The starting design is an antibody Fv modelled against a DUF3887 domain-containing protein from an unclassified Colwellia.

The target sequence is: MKKINNIIAISIAALLLSACSNPQDDAVTIASKVCKNIKRGYFAEMDKYALKSVYEDQMDENVPSFGRSLLRTIRKEYNCEIREVKANDDESTFKVYFVKFPKLTIQETENGFKAIKIGSELSNLKFKFE

The starting heavy and light chains are: VH: DVQLQESGPGLVKPSQSLSLTCSVTGYSITRFYLDNWIRQFPGNKLEWMGYILFFGITGYNPSLKNRVSITRDTSKNQFFLKLNSVTAEDTARYYCTRTSERSLYWGQGTLVTVSA VL: DIVMTQSQKFMSTSVGDRVSITCKASQNVYNYLAWYQQKPGQSPKLLIYSASNRYTGVPDRFTGSGSGTDFTLTINNMKSEDLADYFCQQMDESPYTFGAGTKLELK

The two are predicted to dock like this:
Amino acid sequence: MKKINNIIAISIAALLLSACSNPQDDAVTIASKVCKNIKRGYFAEMDKYALKSVYEDQMDENVPSFGRSLLRTIRKEYNCEIREVKANDDESTFKVYFVKFPKLTIQETENGFKAIKIGSELSNLKFKFE
Amino acid sequence: DVQLQESGPGLVKPSQSLSLTCSVTGYSITRFYLDNWIRQFPGNKLEWMGYILFFGITGYNPSLKNRVSITRDTSKNQFFLKLNSVTAEDTARYYCTRTSERSLYWGQGTLVTVSA
Amino acid sequence: DIVMTQSQKFMSTSVGDRVSITCKASQNVYNYLAWYQQKPGQSPKLLIYSASNRYTGVPDRFTGSGSGTDFTLTINNMKSEDLADYFCQQMDESPYTFGAGTKLELK
């Protein structure tokens, strides 16, 4: 009886820990999915993980033929291994740094954590060179 | 219209470092790009030296990785090549390029001679 | 490193000819192959990307073909302004290596 109760207690504690979600773990999961999906060219479920502005410019349908060739080269160079995570004071916003991918800003929204920004301002805006 | 222009010393002594600047001017709408250094030896052989991606990560030709570094200053729209410990075999015309989603731009190239 | 071989260093041709320049990769590069034209005193100019797509502004007499390891640039109705050096470059994996070039000359 004691061993069975300990196994049940451990299982219940594991479920309670799962039910108490860790904001950093949630943000890391979102960031990893965003990077992997962009690297693979899969965009069908991206609205679950990111604002459209984070990924829409890299969708093949939004890129001319020449740009698709460049994107293939860039995607091959991406590496989605996470090397650092930084949180703001209340853990509502995270910056996730990868080995070879633009950093992601992950923010709590009414629909859960989502990537809201990719890279610096230059990565999220059209570039102008004057 | 986008233009790339290489600049730097045309003569470098052996064992020293070669430093070049690529200045990017003009107007282009792009979210992603790949900036490269490519050199052309006497006899016309072309060699890709390395890139810097739009988010600042670099990749280098393994034959040069111990000697080459590529950096940038995005506020000035410039990127740079440094090649250490040069020899006469590094004498070449050095080109900078930018590949954007719509266009490939080449600089006119700058000749660098390595001689004592 | 992927070795790109252009077996003909020089090719003699005449205006009006159909000219084919070949490039062979030491391993499969799929269709990730570019062709460049270079005239004396100029930087290279992109002609063909992804093996068969003409870059903007390139005349339709230039066609690229092939996949895998064997690639061809064809110039139909060769013109005097087409006398130049032609290079292939693989874009499949780093380092992005070039062929040694083929120079078109008048007979």

All structures and binding effects here are computed, not measured. Residues are numbered sequentially along each chain, without an antibody numbering scheme.

The Fv sits along the target's helical stretch from Ser65 to Glu77. Heavy-chain Phe32, Leu34, Leu53 and Phe54 cover a hydrophobic patch of target Leu70, Leu71 and Ile74, while light-chain Leu46, Tyr49 and Tyr55 gather around target Phe66. Salt bridges join light-chain Asp92 to target Arg72 and Lys76, and heavy-chain Arg31 to target Asp57.

Is the heavy-chain Arg31Lys/Thr99Ser variant predicted to bind less well than the starting design?

No, better binding is predicted, and it becomes the running best. Heavy-chain Lys31 still rests against target Asp57, though without the salt bridge, and Ser99 keeps target Leu70 but leaves Phe66. The pose shifts, and heavy-chain Tyr51 gains a hydrogen bond to target Lys100. The new seating may explain the gain, but neither change can be credited alone.

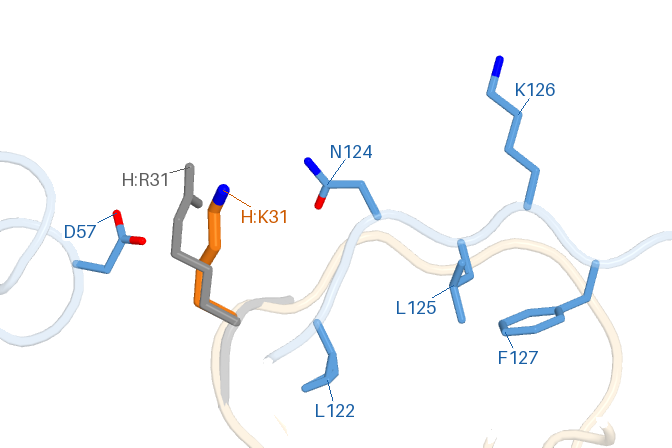
Heavy-chain Arg31Lys near target Asp57 and Phe127, with the old side chain gray, the new one orange and target residues blue. Only one of the repeated predictions is pictured each time, with dashes for its possible hydrogen bonds; a bond that most other predictions lack is treated as absent in the text.

Which tag fits the heavy-chain Ser100Tyr variant: better, worse or tie?

Worse, and by a wide predicted margin. The serine only grazes target Phe66 and Leu70. With tyrosine, the complex cannot be placed reliably, so there are no new contacts to interpret. One possibility is that this spot in CDR-H3 has no room for a ring.

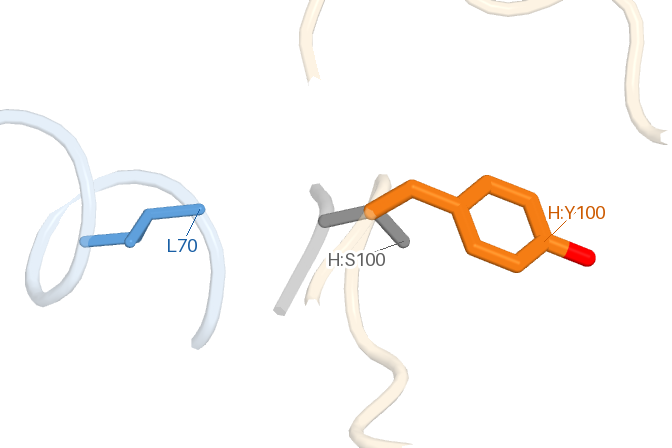
Heavy-chain Ser100Tyr beside target Leu70, with the variant laid onto the earlier pose.

Which better describes the variant with heavy-chain Phe55Leu/light-chain Met91Phe: a stronger binder than the running best, or a weaker one?

It is predicted to be a much weaker one. Heavy-chain Phe55 lies against target Tyr78, Lys100, Phe101 and Pro102, whereas leucine reaches only Pro102. Light-chain residue 91 loses its backbone hydrogen bond to target Thr73 and now merely brushes Arg72 and Thr73. The Fv moves, parting heavy-chain Tyr51 from its bond to target Lys100 and light-chain Tyr49 from its packing against target Ser65. Either change could be responsible.

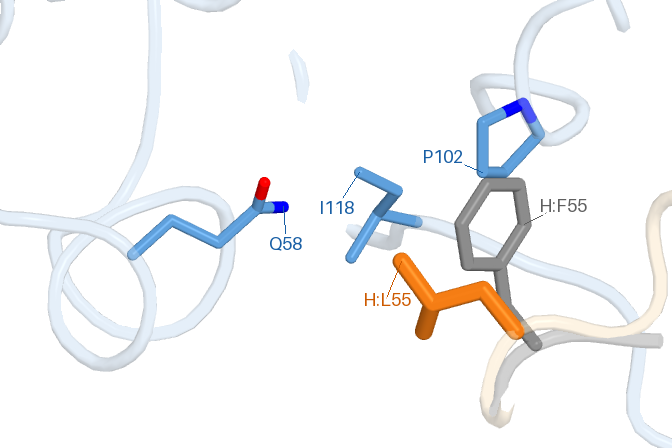
Heavy-chain Phe55Leu near target Gln58, Pro102 and Ile118, with the old binder laid onto the new pose.

Could heavy-chain Phe54Arg/light-chain Asp92Gln give the binder a tighter hold?

No, the modelled hold is far looser. Heavy-chain residue 54 trades hydrophobic contact with target Ile74 and Pro102 for a salt bridge to Asp57. Neutral light-chain Gln92 gives up the salt bridges and backbone hydrogen bonds to target Arg72 and Lys76. The pose shifts, and heavy-chain Tyr51 again loses its bond to target Lys100. The new charge pair apparently cannot repay these losses.

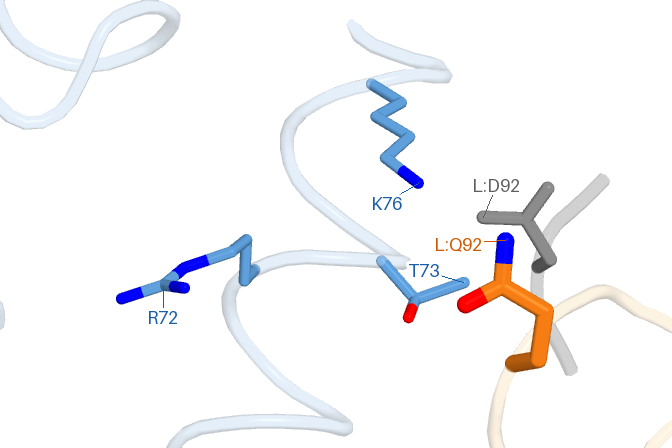
Light-chain Asp92Gln with target Arg72, Thr73 and Lys76.

Is heavy-chain Ser99Ile a neutral change as far as binding goes?

No, it is predicted to be strongly detrimental. Serine meets target Leu70, but isoleucine meets Phe66, and the Fv settles differently. Heavy-chain Phe32 leaves target Leu70 for Pro64. Heavy-chain Leu34 and Tyr51 pick up target Ile74, while that tyrosine loses its packing against target Glu77 and its bond to Lys100. Branching close to the backbone may be awkward here.

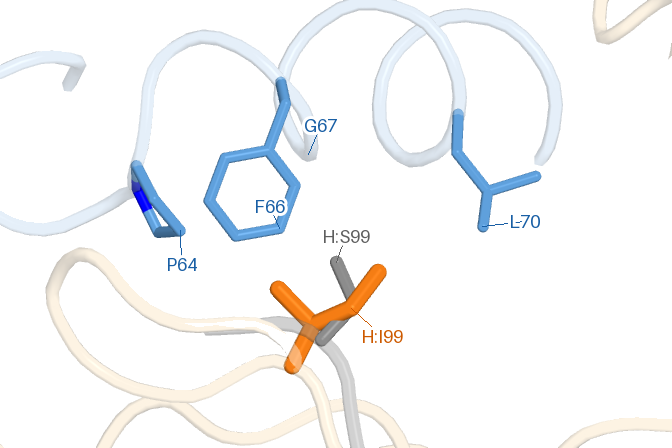
Heavy-chain Ser99Ile near target Phe66 and Leu70, with the old binder laid onto the new pose.

Is it true that heavy-chain Ser100Val would impair recognition of the target?

True, recognition is expected to suffer badly. In place of serine's glancing contact with target Phe66 and Leu70, there is no trustworthy arrangement to inspect. Since modest valine and bulky tyrosine both fare poorly, the loop may depend on serine's small size or its short polar side chain.

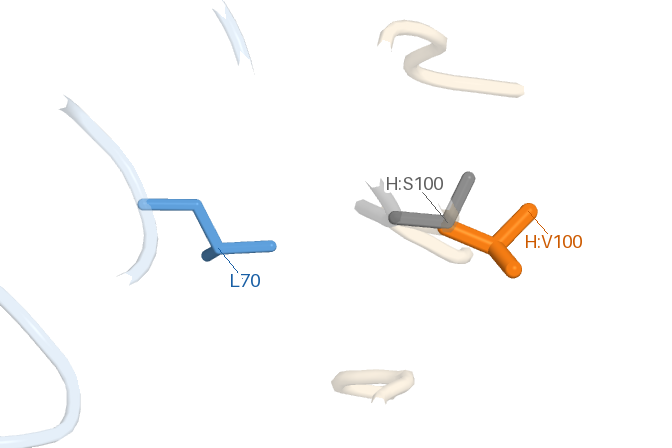
Heavy-chain Ser100Val beside target Leu70, with the variant laid onto the earlier pose.

Would the light-chain Tyr96Ile variant be expected to bind less well than the running best?

Yes, much weaker binding is predicted. The tyrosine leans on target Thr73 and hydrogen-bonds to Glu77, while isoleucine finds no lasting contact. The pose moves, and the bond from heavy-chain Tyr51 to target Lys100 disappears. This position seems to need reach and a hydrogen-bond donor for the carboxylate, and isoleucine's side chain offers neither.

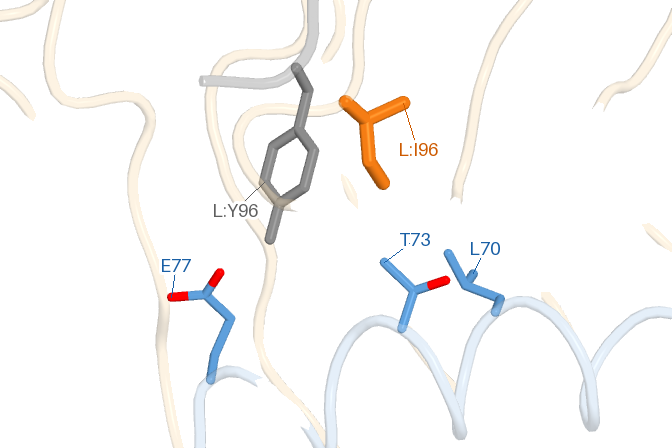
Light-chain Tyr96Ile with target Leu70, Thr73 and Glu77.

Is the heavy-chain Arg102Tyr variant better, worse or a tie?

Better, by prediction, and the change is carried forward. Both side chains lie against target Pro64, so the contacts alone do not explain the gain. Aromatic rings often stack well on proline, which may make tyrosine a more suitable partner than flexible, charged arginine.

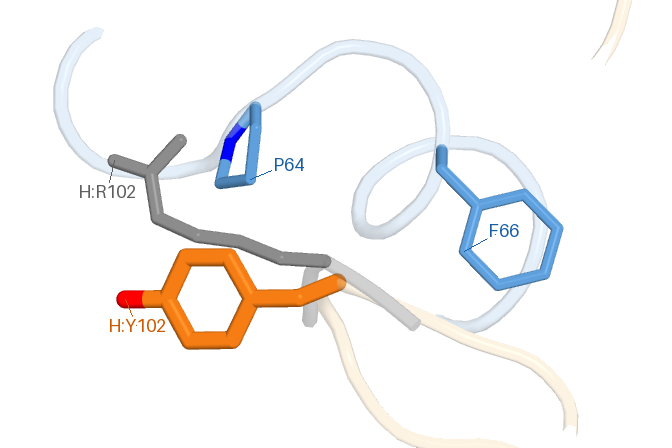
Heavy-chain Arg102Tyr with target Pro64 and Phe66.

Is the light-chain Tyr55Ala variant a stronger binder than the running best, or a weaker one?

Neither; it is predicted to bind about equally and is not kept. The tyrosine touches target Phe66, and alanine has no steady partner. That contact appears dispensable, perhaps because light-chain Leu46 and Tyr49 also cover the same ring.

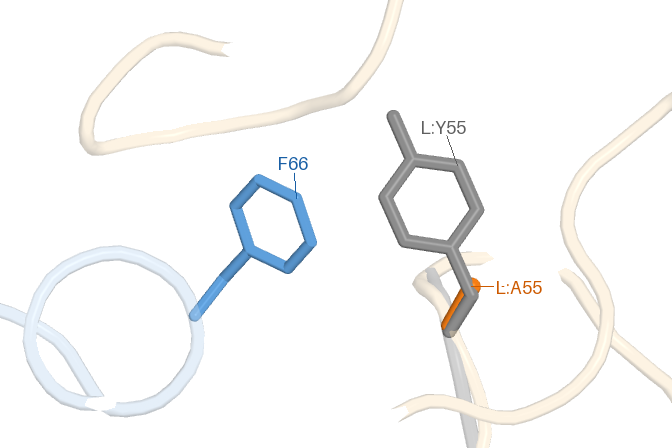
Light-chain Tyr55Ala beside target Phe66.

Could light-chain Tyr49Ile tighten the binder's hold on the target?

No, a looser hold is predicted. This framework tyrosine spans target Ser65, Phe66 and Ser69, hydrogen-bonding to Ser65 and the Phe66 backbone. Isoleucine retains only the packing against Phe66, and a new contact between heavy-chain Glu101 and target Pro64 does not compensate. Hydrophobic contact alone seems insufficient at this partly polar end of the helix.

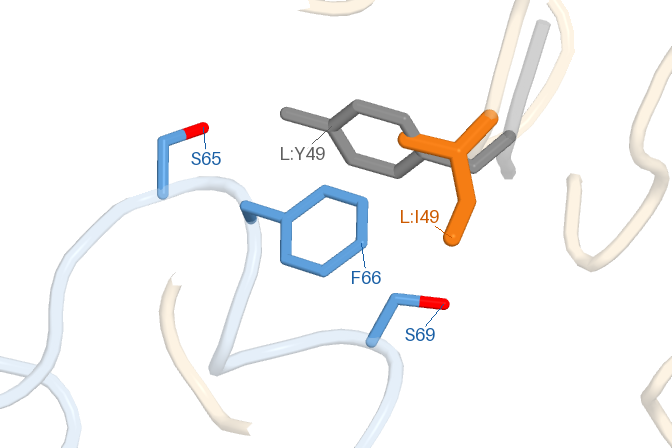
Light-chain Tyr49Ile with target Ser65, Phe66 and Ser69.

Is heavy-chain Gly26Ser/Ile57Ser neutral for binding?

No, it is computed to be beneficial, and both changes join the running best. Heavy-chain residue 26 loses a faint touch on target Glu130, while residue 57 stays against target Lys100. A small polar serine may suit that charged neighbour better than isoleucine does, but the contacts give no clear explanation, and neither change is tested alone.

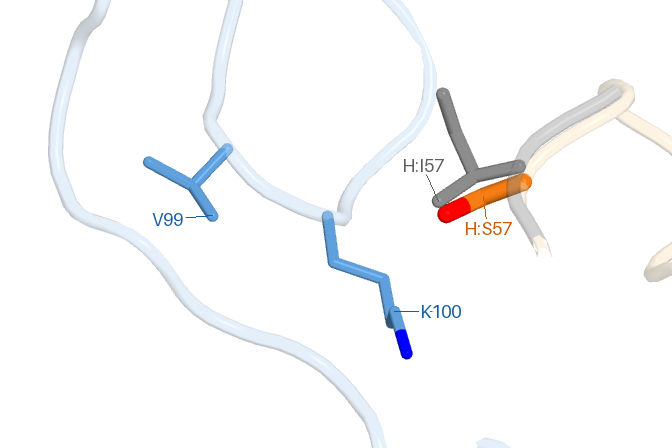
Heavy-chain Ile57Ser with target Val99 and Lys100.

Is it true that heavy-chain Ile29Gln/light-chain Tyr32Glu would impair recognition?

Not true; predicted recognition stays steady, and the running best is unchanged. Heavy-chain residue 29 loses contact with target Asn124. Light-chain Glu32 replaces tyrosine's packing and hydrogen bond at target Arg72 with a salt bridge. That arginine also gains a hydrogen bond from light-chain Ser50 but loses its links to light-chain Asp92, so the exchange of partners may simply even out.

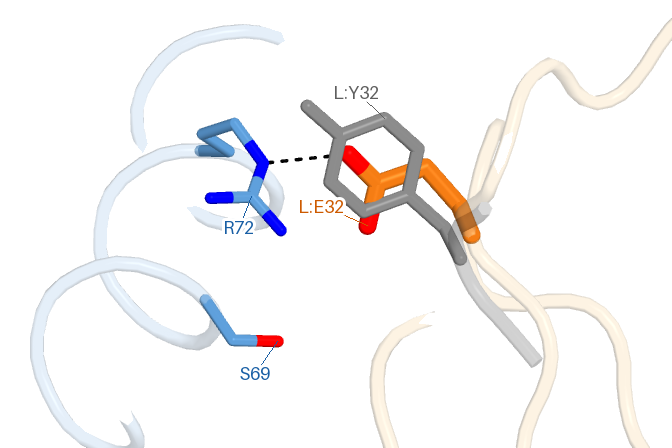
Light-chain Tyr32Glu with target Ser69 and Arg72.

Would weaker binding be expected from the heavy-chain Ser99Trp variant?

No, comparable binding is predicted, and serine stays. In the running best it only skims target Phe66 and Leu70, whereas tryptophan presses against both, plus Ser69 and Thr73. Possibly offsetting this, heavy-chain Leu34 loses target Leu70, and light-chain Asp92 loses its backbone hydrogen bonds to target Arg72 and Lys76. Bulk alone is therefore unlikely to explain the earlier isoleucine result.

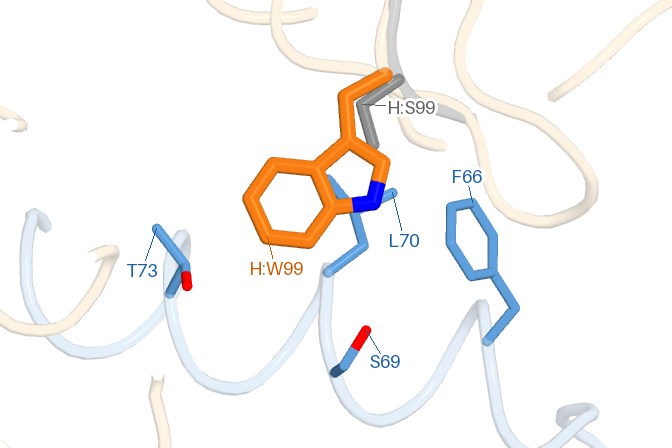
Heavy-chain Ser99Trp with target Phe66, Ser69, Leu70 and Thr73.

How should the heavy-chain Phe55Val/Glu101Phe variant be tagged: better, worse or tie?

Worse, with a large predicted drop. Heavy-chain Phe101 keeps the backbone hydrogen bond to target Gly67 and adds broad packing, including target Val63, Pro64, Leu70, Leu71 and Ile74. Heavy-chain Val55, however, loses target Tyr78, Lys100 and Phe101, touching only Pro102 and Phe129.

Elsewhere, heavy-chain Ile29 and Phe54 gain target Phe127 and Tyr78 respectively, but heavy-chain Leu53 and Thr58 release target Lys100, and heavy-chain Phe32 releases target Leu71. The losses around Lys100 may outweigh the added packing, though the two changes cannot be separated.

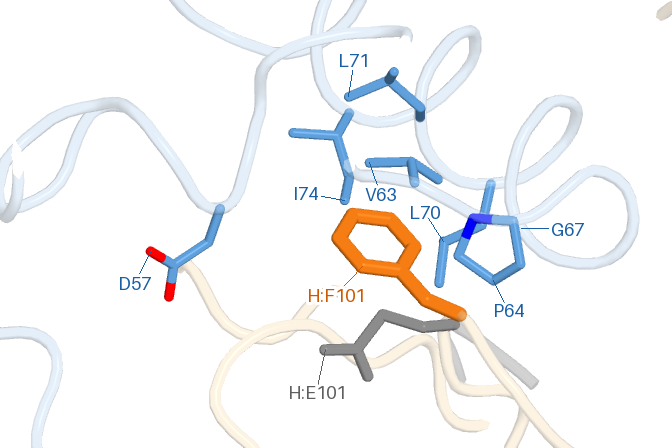
Heavy-chain Glu101Phe with target Pro64, Gly67, Leu70, Leu71 and Ile74.

Which describes the light-chain Tyr32Thr/Tyr55Asp variant: stronger than the running best, or weaker?

Neither; its modelled binding is about equivalent, and it is not adopted. Light-chain Thr32 still touches target Arg72 but makes no hydrogen bond, and light-chain Asp55 lets go of target Phe66. Heavy-chain Leu34 loses target Leu70, and light-chain Asp92 its backbone bond to target Arg72. Both tyrosines again look replaceable.

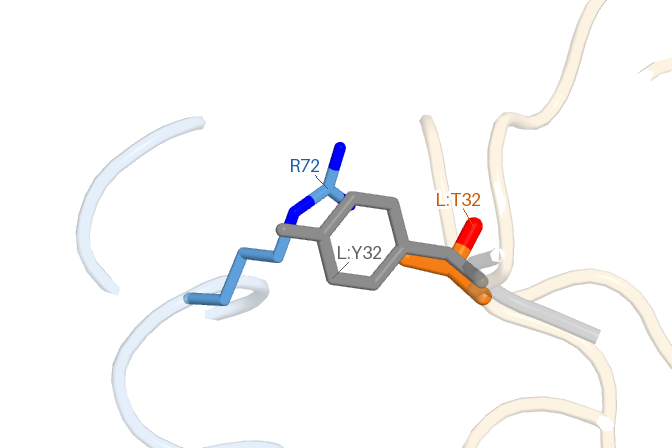
Light-chain Tyr32Thr beside target Arg72.

Could heavy-chain Lys31Gly/Phe55Leu give a tighter hold?

No, the hold is expected to be far looser. In the running best, the lysine now forms a salt bridge with target Asp57, and the phenylalanine nestles among target Tyr78, Lys100, Phe101 and Pro102. The variant yields no dependable pose, so blaming the missing charge or the missing ring remains an inference.

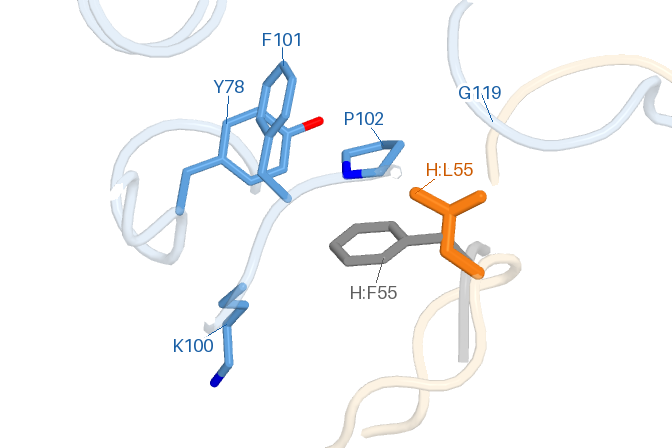
Heavy-chain Phe55Leu near target Tyr78, Lys100, Phe101 and Pro102, with the variant laid onto the earlier pose.

Which design comes out best overall?

It is the one carrying heavy-chain Gly26Ser/Arg31Lys/Ile57Ser/Thr99Ser/Arg102Tyr with the original light chain. It is predicted to bind far better than the start, and its interface is modelled with confidence.

Its sequences are: VH: DVQLQESGPGLVKPSQSLSLTCSVTSYSITKFYLDNWIRQFPGNKLEWMGYILFFGSTGYNPSLKNRVSITRDTSKNQFFLKLNSVTAEDTARYYCTRSSEYSLYWGQGTLVTVSA VL: DIVMTQSQKFMSTSVGDRVSITCKASQNVYNYLAWYQQKPGQSPKLLIYSASNRYTGVPDRFTGSGSGTDFTLTINNMKSEDLADYFCQQMDESPYTFGAGTKLELK

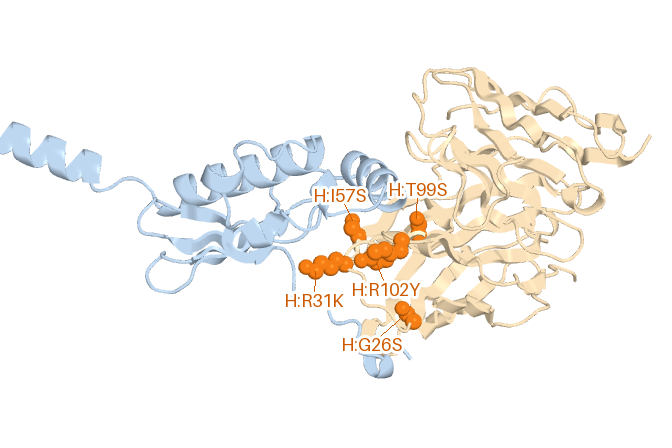
The whole final complex, with the target pale blue, the binder pale orange and side chains that differ from the start as orange spheres.

What does this target want from a binder?

Along the target helix, the predictions favor side chains that both pack and hydrogen-bond: light-chain Tyr49 at target Ser65 and Phe66, and light-chain Tyr96 at target Thr73 and Glu77. They also prefer tyrosine to arginine at heavy-chain 102, against target Pro64. Hydrophobic heavy-chain Phe32, Leu34, Leu53 and Phe54 cover the patch at target Leu70, Leu71 and Ile74.

On the less direct evidence of paired changes, they favor an aromatic ring at heavy-chain 55 for target Tyr78 and the Lys100 to Pro102 loop, and an acid at light-chain 92 for target Arg72 and Lys76. The favored pose also has heavy-chain Lys31 by target Asp57, with heavy-chain Tyr51 and Ser57 at target Lys100.

The predictions argue against tyrosine or valine in place of heavy-chain Ser100, isoleucine at heavy-chain 99 or light-chain 49 or 96, and probably smaller aliphatic residues at heavy-chain 55. Light-chain 32 and 55 tolerate the replacements tried. Extra packing brings no predicted gain in the variants where established contacts are lost along with it.